# Side-chain replacements in an antibody Fv designed against a thioredoxin-like protein

The target is a thioredoxin-like fold domain-containing protein from Bacillota.

Target sequence: MTELLYFRLNNCPYCRQAEKYLEELTEENPGYKSISIRYIDEDRQTELANSFDYWYVPCFFLRDKKLHEGAASKRDIKAVLDAADREISKTTAPSAR

Starting Fv, numbered sequentially along each chain: VH: EVQLVESGGGLVQPGRSLRLSCTASGFLDDRFVMSWVRQAPGKGLEWVAEILKKYDRIHTEYAESVKGRFTISRDDSKSIVYLQMNSLRTEDTALYYCTRSLRPGYDDEEIDDGDRDVWGKGTTVTVSS VL: DIQMTQSPSSVSASVGDRVTITCRASQSITNVLNWYQQKPGKAPKLLIYAASNLLSGVPSRFSGSGSGTDFTLTISSLQPEDFASYFCQQLYRFPRTFGGGTKVEME

Here is the predicted structure of the unmutated complex.
Amino acid sequence: MTELLYFRLNNCPYCRQAEKYLEELTEENPGYKSISIRYIDEDRQTELANSFDYWYVPCFFLRDKKLHEGAASKRDIKAVLDAADREISKTTAPSAR
Amino acid sequence: EVQLVESGGGLVQPGRSLRLSCTASGFLDDRFVMSWVRQAPGKGLEWVAEILKKYDRIHTEYAESVKGRFTISRDDSKSIVYLQMNSLRTEDTALYYCTRSLRPGYDDEEIDDGDRDVWGKGTTVTVSS
Amino acid sequence: DIQMTQSPSSVSASVGDRVTITCRASQSITNVLNWYQQKPGKAPKLLIYAASNLLSGVPSRFSGSGSGTDFTLTISSLQPEDFASYFCQQLYRFPRTFGGGTKVEME
């Protein structure tokens, strides 16, 4: 199962902003709800977080590929969701002709 | 309360090198980013470089104007941050500040506001023939 | 590089005046913007982070607003200790560019 990994910190204003955009974009396009998002709290899952090559939150990975690092605009979050959606489409059989 | 003291500035000719030091009164940890910011005489502020440590990994970033010439580094056992400045140019003339800031995205109410962003008094670098 | 255009470059004001300083980013930086105060011969001091979050110990007459590309620092009633230079800085992308500064001086 392909998961979008989301690295965050509690009390991070930029993470709260990204989470707001995730909610807004999902309301606007419910198709994004099929994306499995794993929330990883850097302070609580420190060993896991340190195994990924990033420095600034919010940070998004799809497997080992970094999609975004740092404060994010709504456009940035949409790009992350679109990239994840494309990868989910690749692991699912293409629609019949 | 953390204090930062810069040293190593001076008058040098173009093409020469200097190493600036920034000594912190407290230890350097993963919650903070150490940076160099410079201010040319009568001018505004320019971010130069930053260094961040997460666990056993080091991340550095540079302004384009100094990339390839300047190297930021740290020695945590001595609580010192360095700026090695090579191939100096006249436009590098400035007062160089060392700064310590909370890592972007980190908001810890246990840290006193006076310690969230700390600047030293600066050290002057003059590059002149 | 994200350019930060700060205006005005200077303003003459009297104690008690409302002073407004603006910064415009060349592209959206969301709310990732700091405001600093610098007095002559001193290092800058952080006043506001994330566009609108006032550090404790900073007087409540200071406020910040804005998101995206347009940001404002307001001093609601200027005090003698507020005559200084003010700088914005974006921290959204590298390099962490500063605005050109605004000098607030006594009329």

Every structure and binding effect described here is predicted by computation, not measured.

## 1. Heavy D107N

Heavy D107N leaves predicted affinity essentially unchanged, and the starting design remains the parent. Aspartate and asparagine at this CDR-H3 position both rest against target N11, suggesting that the contact does not need a negative charge.

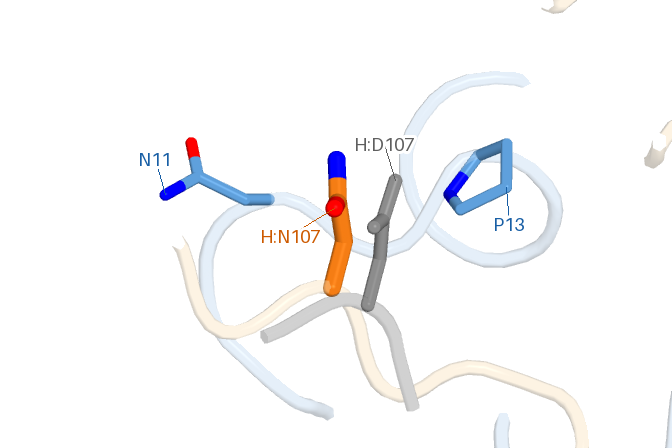
Heavy D107N is shown with the old side chain in gray, the new one in orange, and target N11 and P13 in blue. In every panel, a dashed line is a polar contact in that particular model; the discussion ignores those that don't recur across predictions.

## 2. Heavy H59E

Heavy H59E is predicted to impair binding and is discarded. The CDR-H2 histidine hydrogen-bonds to target W55 and lies against both W55 and Y56. Glutamate keeps only the W55 packing, and its carboxylate is probably a poor substitute for a ring beside two aromatic residues.

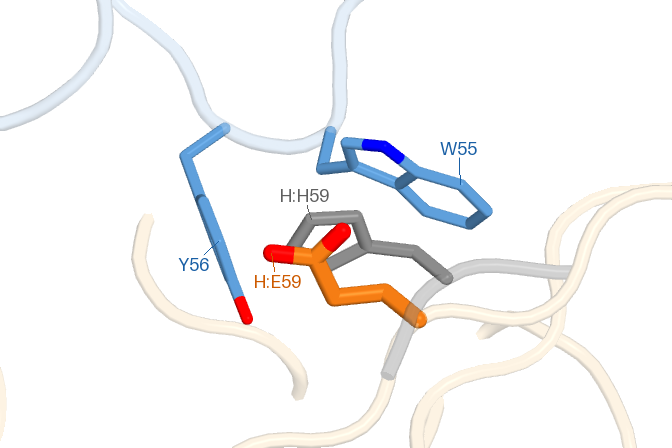
Heavy H59E is shown with target W55 and Y56.

## 3. Heavy L52I

With heavy L52I, predicted affinity increases, and this variant becomes the parent. Both isomers pack against target W55 and Y56 from CDR-H2, so the β-branched shape may simply fit better. Elsewhere, heavy P104 shifts from target Y56 to Y14, and heavy D107 leaves target N11. New hydrogen bonds join heavy Y106 to target E42 and light T30 to target Q17.

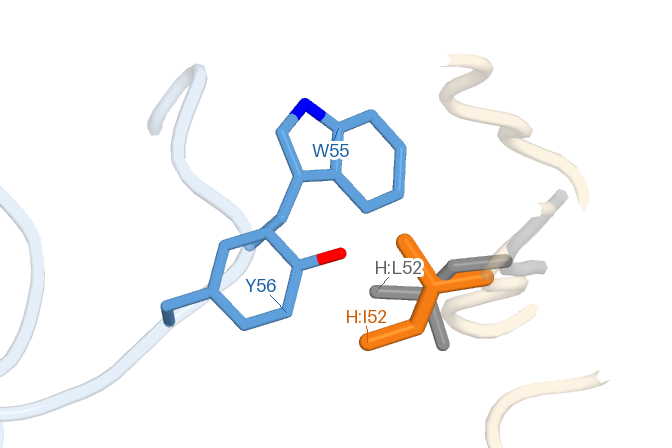
Heavy L52I appears beside target W55 and Y56.

## 4. Light Y92L

Light Y92L gives a poorer predicted binder and is not kept. The CDR-L3 tyrosine covers target A71 and A72 and hydrogen-bonds to target D76. Leucine reaches only A71, giving up both the hydroxyl and the broad face of the ring.

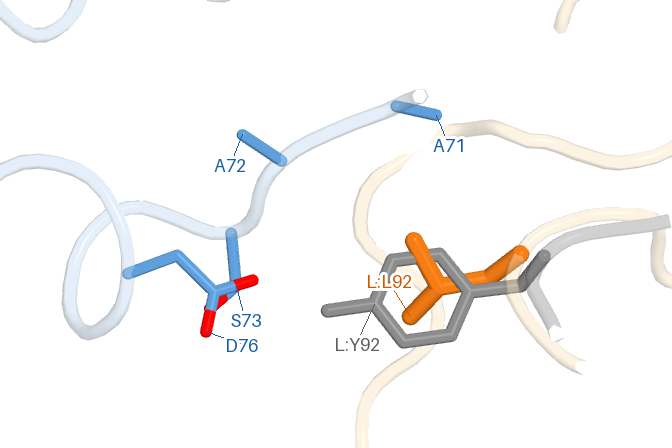
Light Y92L is drawn with target A71, A72 and D76.

## 5. Heavy H59E with I52 present

Heavy H59E, now made in the parent carrying heavy I52, is predicted to diminish binding sharply and is again discarded. The histidine packs against target W55 and hydrogen-bonds to it. The glutamate variant cannot be placed reliably on the target, so its contacts cannot explain the size of the loss.

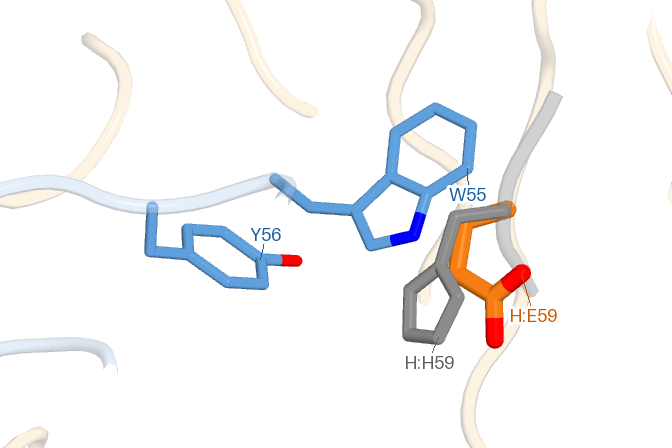
Target W55 and Y56 accompany heavy H59E.

## 6. Light N53D and Y92F

Together, light N53D and Y92F are predicted to boost binding, and both are carried forward. In CDR-L2, D53 forms a salt bridge with target R16, where asparagine has no stable contact. Light F92 still covers target A71 and A72 but gives up the hydrogen bond to target D76, while heavy D107 gains one to target N11. Neither replacement can be credited alone.

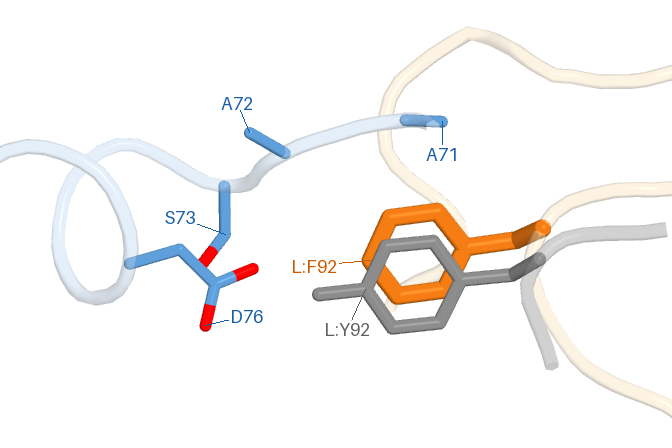
Light Y92F appears with target A71, A72 and D76.

## 7. Heavy K54R and I58G, light D53N

Heavy K54R and I58G with light D53N make little difference to predicted affinity, so the parent stays. In CDR-H2, K54 hydrogen-bonds to the backbone of target A49, F52 and Y54. Arginine trades the F52 bond for one to target N50 and a salt bridge with target E42. Heavy position 58 only grazes target W55 either way, and light N53 loses the bridge to target R16. Gains and losses may cancel, or each may be small.

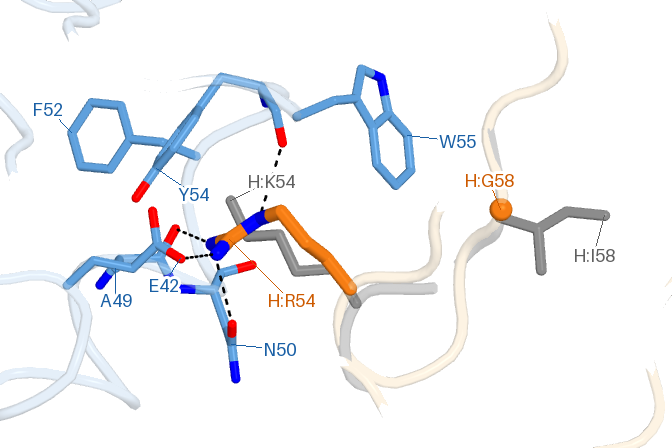
Heavy K54R and I58G are shown with target E42, A49, N50, F52, Y54 and W55.

## 8. Light T30N and N31H

Light T30N and N31H yield a comparable predicted binder and are not adopted. In CDR-L1, position 30 exchanges its contacts with target Q17 and S73 for hydrogen bonds to target Y21 and the A72 backbone. Light H31 settles against target Y14 and Q17, which asparagine only brushes, while heavy D107 loses its bond to target N11. The new contacts bring no evident net benefit.

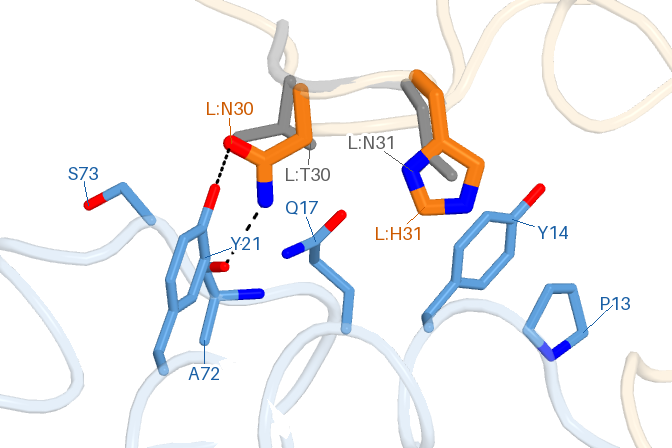
Light T30N and N31H appear with target Y14, Q17, Y21, A72 and S73.

## 9. Heavy V33I, Y55K and I58D

Heavy V33I, Y55K and I58D are predicted to improve binding, and all three enter the parent. Position 33 in CDR-H1 makes no lasting target contact with either residue. In CDR-H2, position 55 loosens its packing against target N50, and position 58 stays at the fringe of target W55. These contacts do not explain the gain.

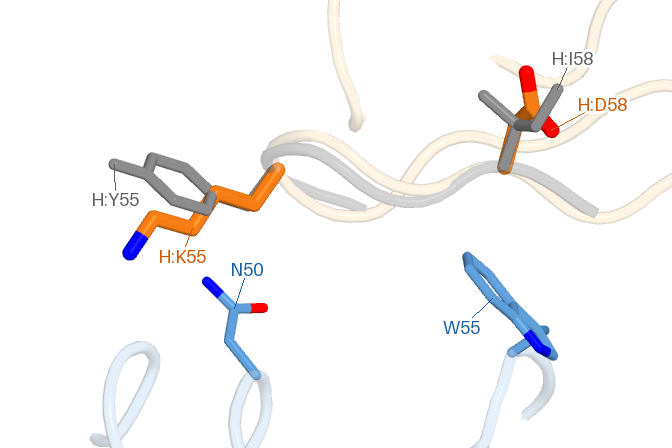
Heavy Y55K and I58D are drawn with target N50 and W55.

## 10. Light F92T

Predicted affinity decreases with light F92T, so phenylalanine stays. The ring spans target A71 and A72, whereas threonine scarcely reaches A71. Neighboring light R93 also loses the hydrogen bond to the target A71 backbone and the salt bridge with target D76 that it makes in the parent, although light N31 gains packing against target Y14. The ring may therefore help position the arginine.

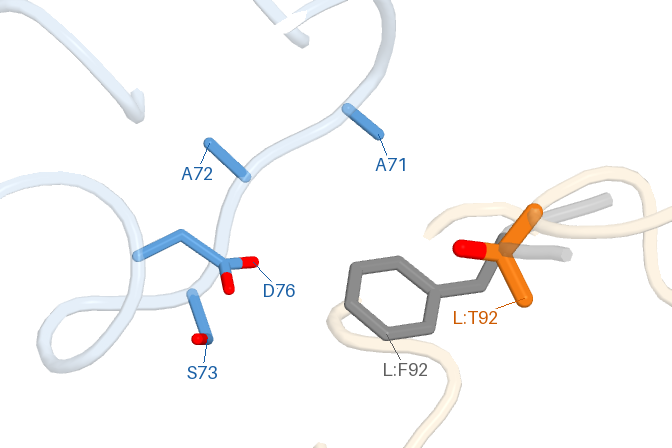
Light F92T is shown beside target A71, A72 and D76.

## 11. Heavy R103K, light T30Y and R93S

Heavy R103K with light T30Y and R93S is predicted to impair binding, and the parent is retained. In CDR-H3, lysine preserves the salt bridge with target E42 but not arginine's hydrogen bond to the target W55 backbone. Light Y30 still meets target S73 but lacks threonine's bond to target Q17. Light S93 loses both arginine contacts, and light F92 slips off target A72. Any of these losses could contribute.

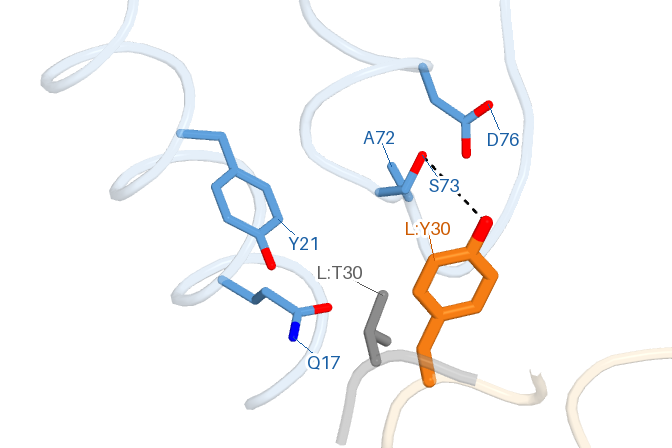
Light T30Y appears with target Q17, Y21 and S73.

## 12. Light V32W

Light V32W leaves predicted binding about level and is not kept. Valine in CDR-L1 contacts target Y14, while the larger indole also reaches target P13 and hydrogen-bonds to Q17. The light L91 backbone gains a bond to target Y14. Losses elsewhere may offset this, as heavy R57, heavy R103 and light A50 give up contacts with target F52, E42 and P13, respectively.

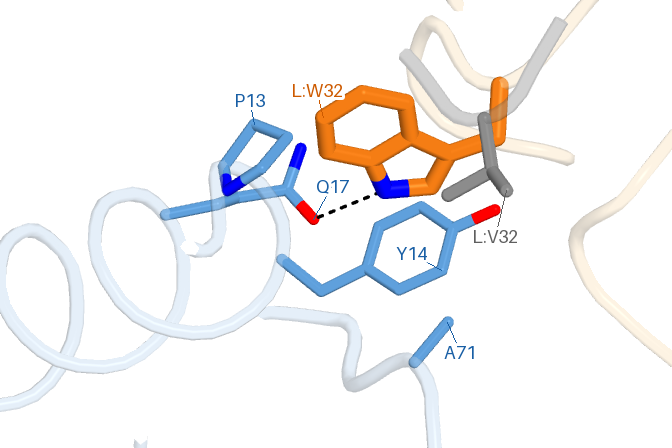
Light V32W is drawn with target P13, Y14 and Q17.

## 13. Heavy E50L, light T30V and R93N

The variant carrying heavy E50L with light T30V and R93N is a poorer predicted binder and is set aside. Leucine cannot reproduce the CDR-H2 glutamate's hydrogen bond to target Y56, nor valine the threonine's bond to target Q17. Light N93 no longer engages target A71 or D76, and light F92 loses target A72. New packing against target E42 and Y14 apparently fails to compensate.

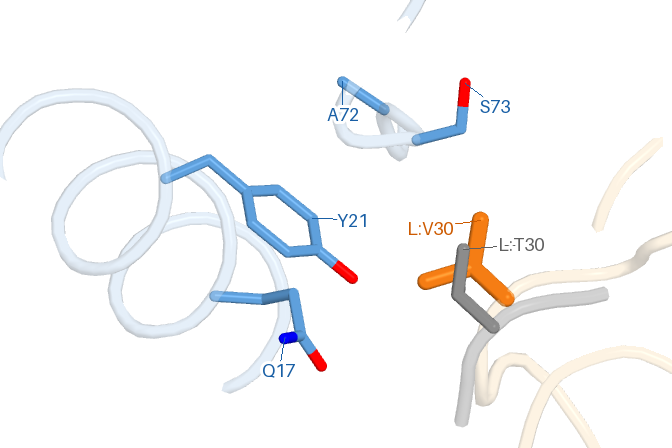
Light T30V is shown with target Q17, Y21 and S73.

## 14. Heavy K55G

Heavy K55G has almost no effect on predicted affinity, and the parent keeps lysine. That side chain only skims target N50, and glycine makes no persistent contact, so the lysine probably contributes little directly.

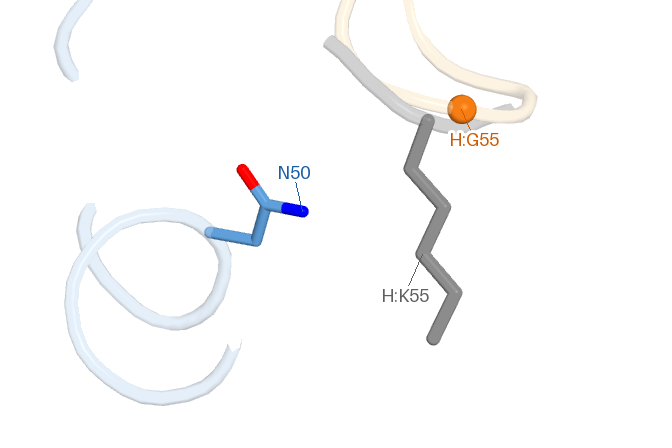
Heavy K55G appears with target N50.

## 15. Heavy R31K, light T30S and F92Y

Heavy R31K with light T30S and F92Y is predicted to diminish binding and is dropped. Heavy position 31 in CDR-H1 has no stable target contact either way. Light S30 swaps target Q17 and S73 for hydrogen bonds to Y21 and the A72 backbone, and light Y92 regains the bond to target D76. However, heavy R57 and light R93 lose their bonds to the backbone of target F52 and A71, respectively, which may outweigh the additions.

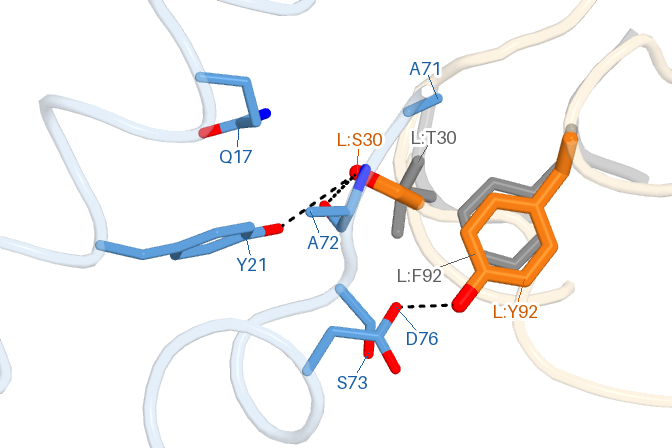
Light F92Y and T30S are drawn with target Q17, Y21, A71, A72 and D76.

## 16. Heavy D58P and R103F, light V32L

With heavy D58P and R103F plus light V32L, predicted affinity decreases steeply, and the parent stands. Heavy F103 lies against target L9 and Y56 but cannot pair with target E42 or hydrogen-bond to the W55 backbone. The other two positions keep their contacts, though light A50 leaves target P13 and Y14, and heavy R57 trades a bond to target N50 for one to W55. Losing arginine's polar contacts is a plausible cause, but proline may also strain CDR-H2.

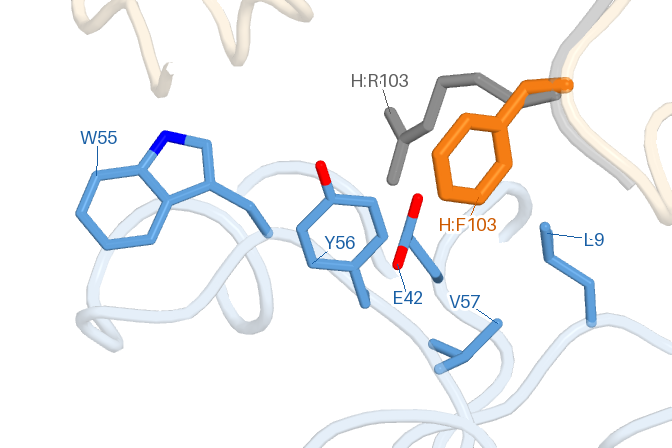
Heavy R103F is shown with target L9, E42, W55 and Y56.

## 17. Heavy K54N, light N31Y and F92I

Heavy K54N with light N31Y and F92I gives a far poorer predicted binder, which is discarded. Of lysine's three hydrogen bonds to the target backbone, the shorter asparagine keeps only that to Y54. Light I92 loses target A72, and heavy R57 and light T30 each lose a hydrogen bond. Light Y31 adds contacts with target P13 and Q17, but these seem insufficient against losses in both chains.

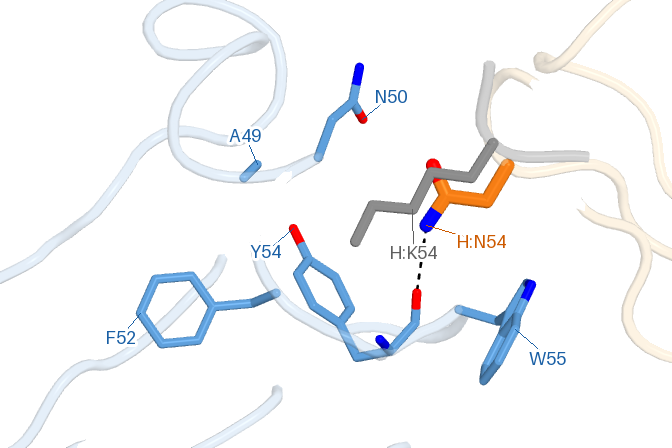
Heavy K54N appears with target A49, N50, F52, Y54 and W55.

## The final design and what the predictions favor

The best design is variant 9, a far better predicted binder than the start, with a confidently modelled interface. It carries heavy V33I, L52I, Y55K and I58D, and light N53D and Y92F.

Final sequence: VH: EVQLVESGGGLVQPGRSLRLSCTASGFLDDRFIMSWVRQAPGKGLEWVAEIIKKKDRDHTEYAESVKGRFTISRDDSKSIVYLQMNSLRTEDTALYYCTRSLRPGYDDEEIDDGDRDVWGKGTTVTVSS VL: DIQMTQSPSSVSASVGDRVTITCRASQSITNVLNWYQQKPGKAPKLLIYAASDLLSGVPSRFSGSGSGTDFTLTISSLQPEDFASYFCQQLFRFPRTFGGGTKVEME

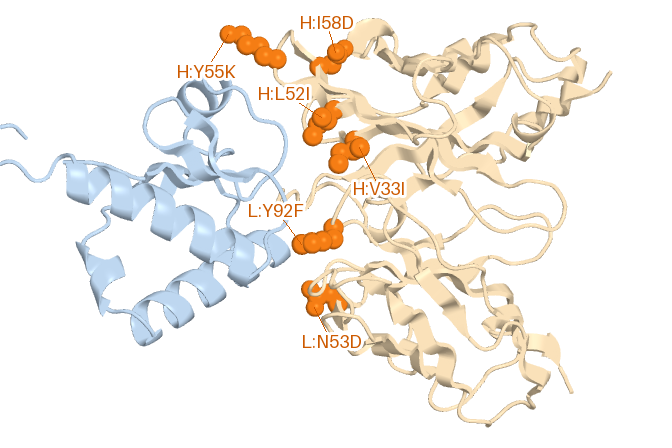
The final complex is shown with the target in pale blue, the binder in pale orange and side chains that differ from the start as orange spheres.

The predictions favor surrounding target W55 and Y56 with a branched hydrophobic residue at heavy 52, histidine at heavy 59 and a hydrogen-bond acceptor at heavy 50. Heavy L52I is the only gain traced to a single replacement. Long, basic side chains at heavy 54, 57 and 103 appear suited to the target backbone from A49 to W55 and to acidic target D53 and E42, although heavy 57 is never varied and the other two change only in combination.

In the light chain, the predictions favor an aromatic ring at 92 over target A71 and A72, probably supported by arginine at 93 facing target D76 and a small hydrogen-bonding residue at 30. The benefit of light D53 is uncertain, since its salt bridge is not among the final model's main contacts. Heavy 55 and 107 and light 32 tolerate the single replacements tried.

The changes to avoid are glutamate at heavy 59, non-aromatic residues at light 92, and combinations that strip polar contacts from heavy 50, 54 or 103 or light 93. Extra contacts do not reliably raise predicted affinity when they displace existing ones.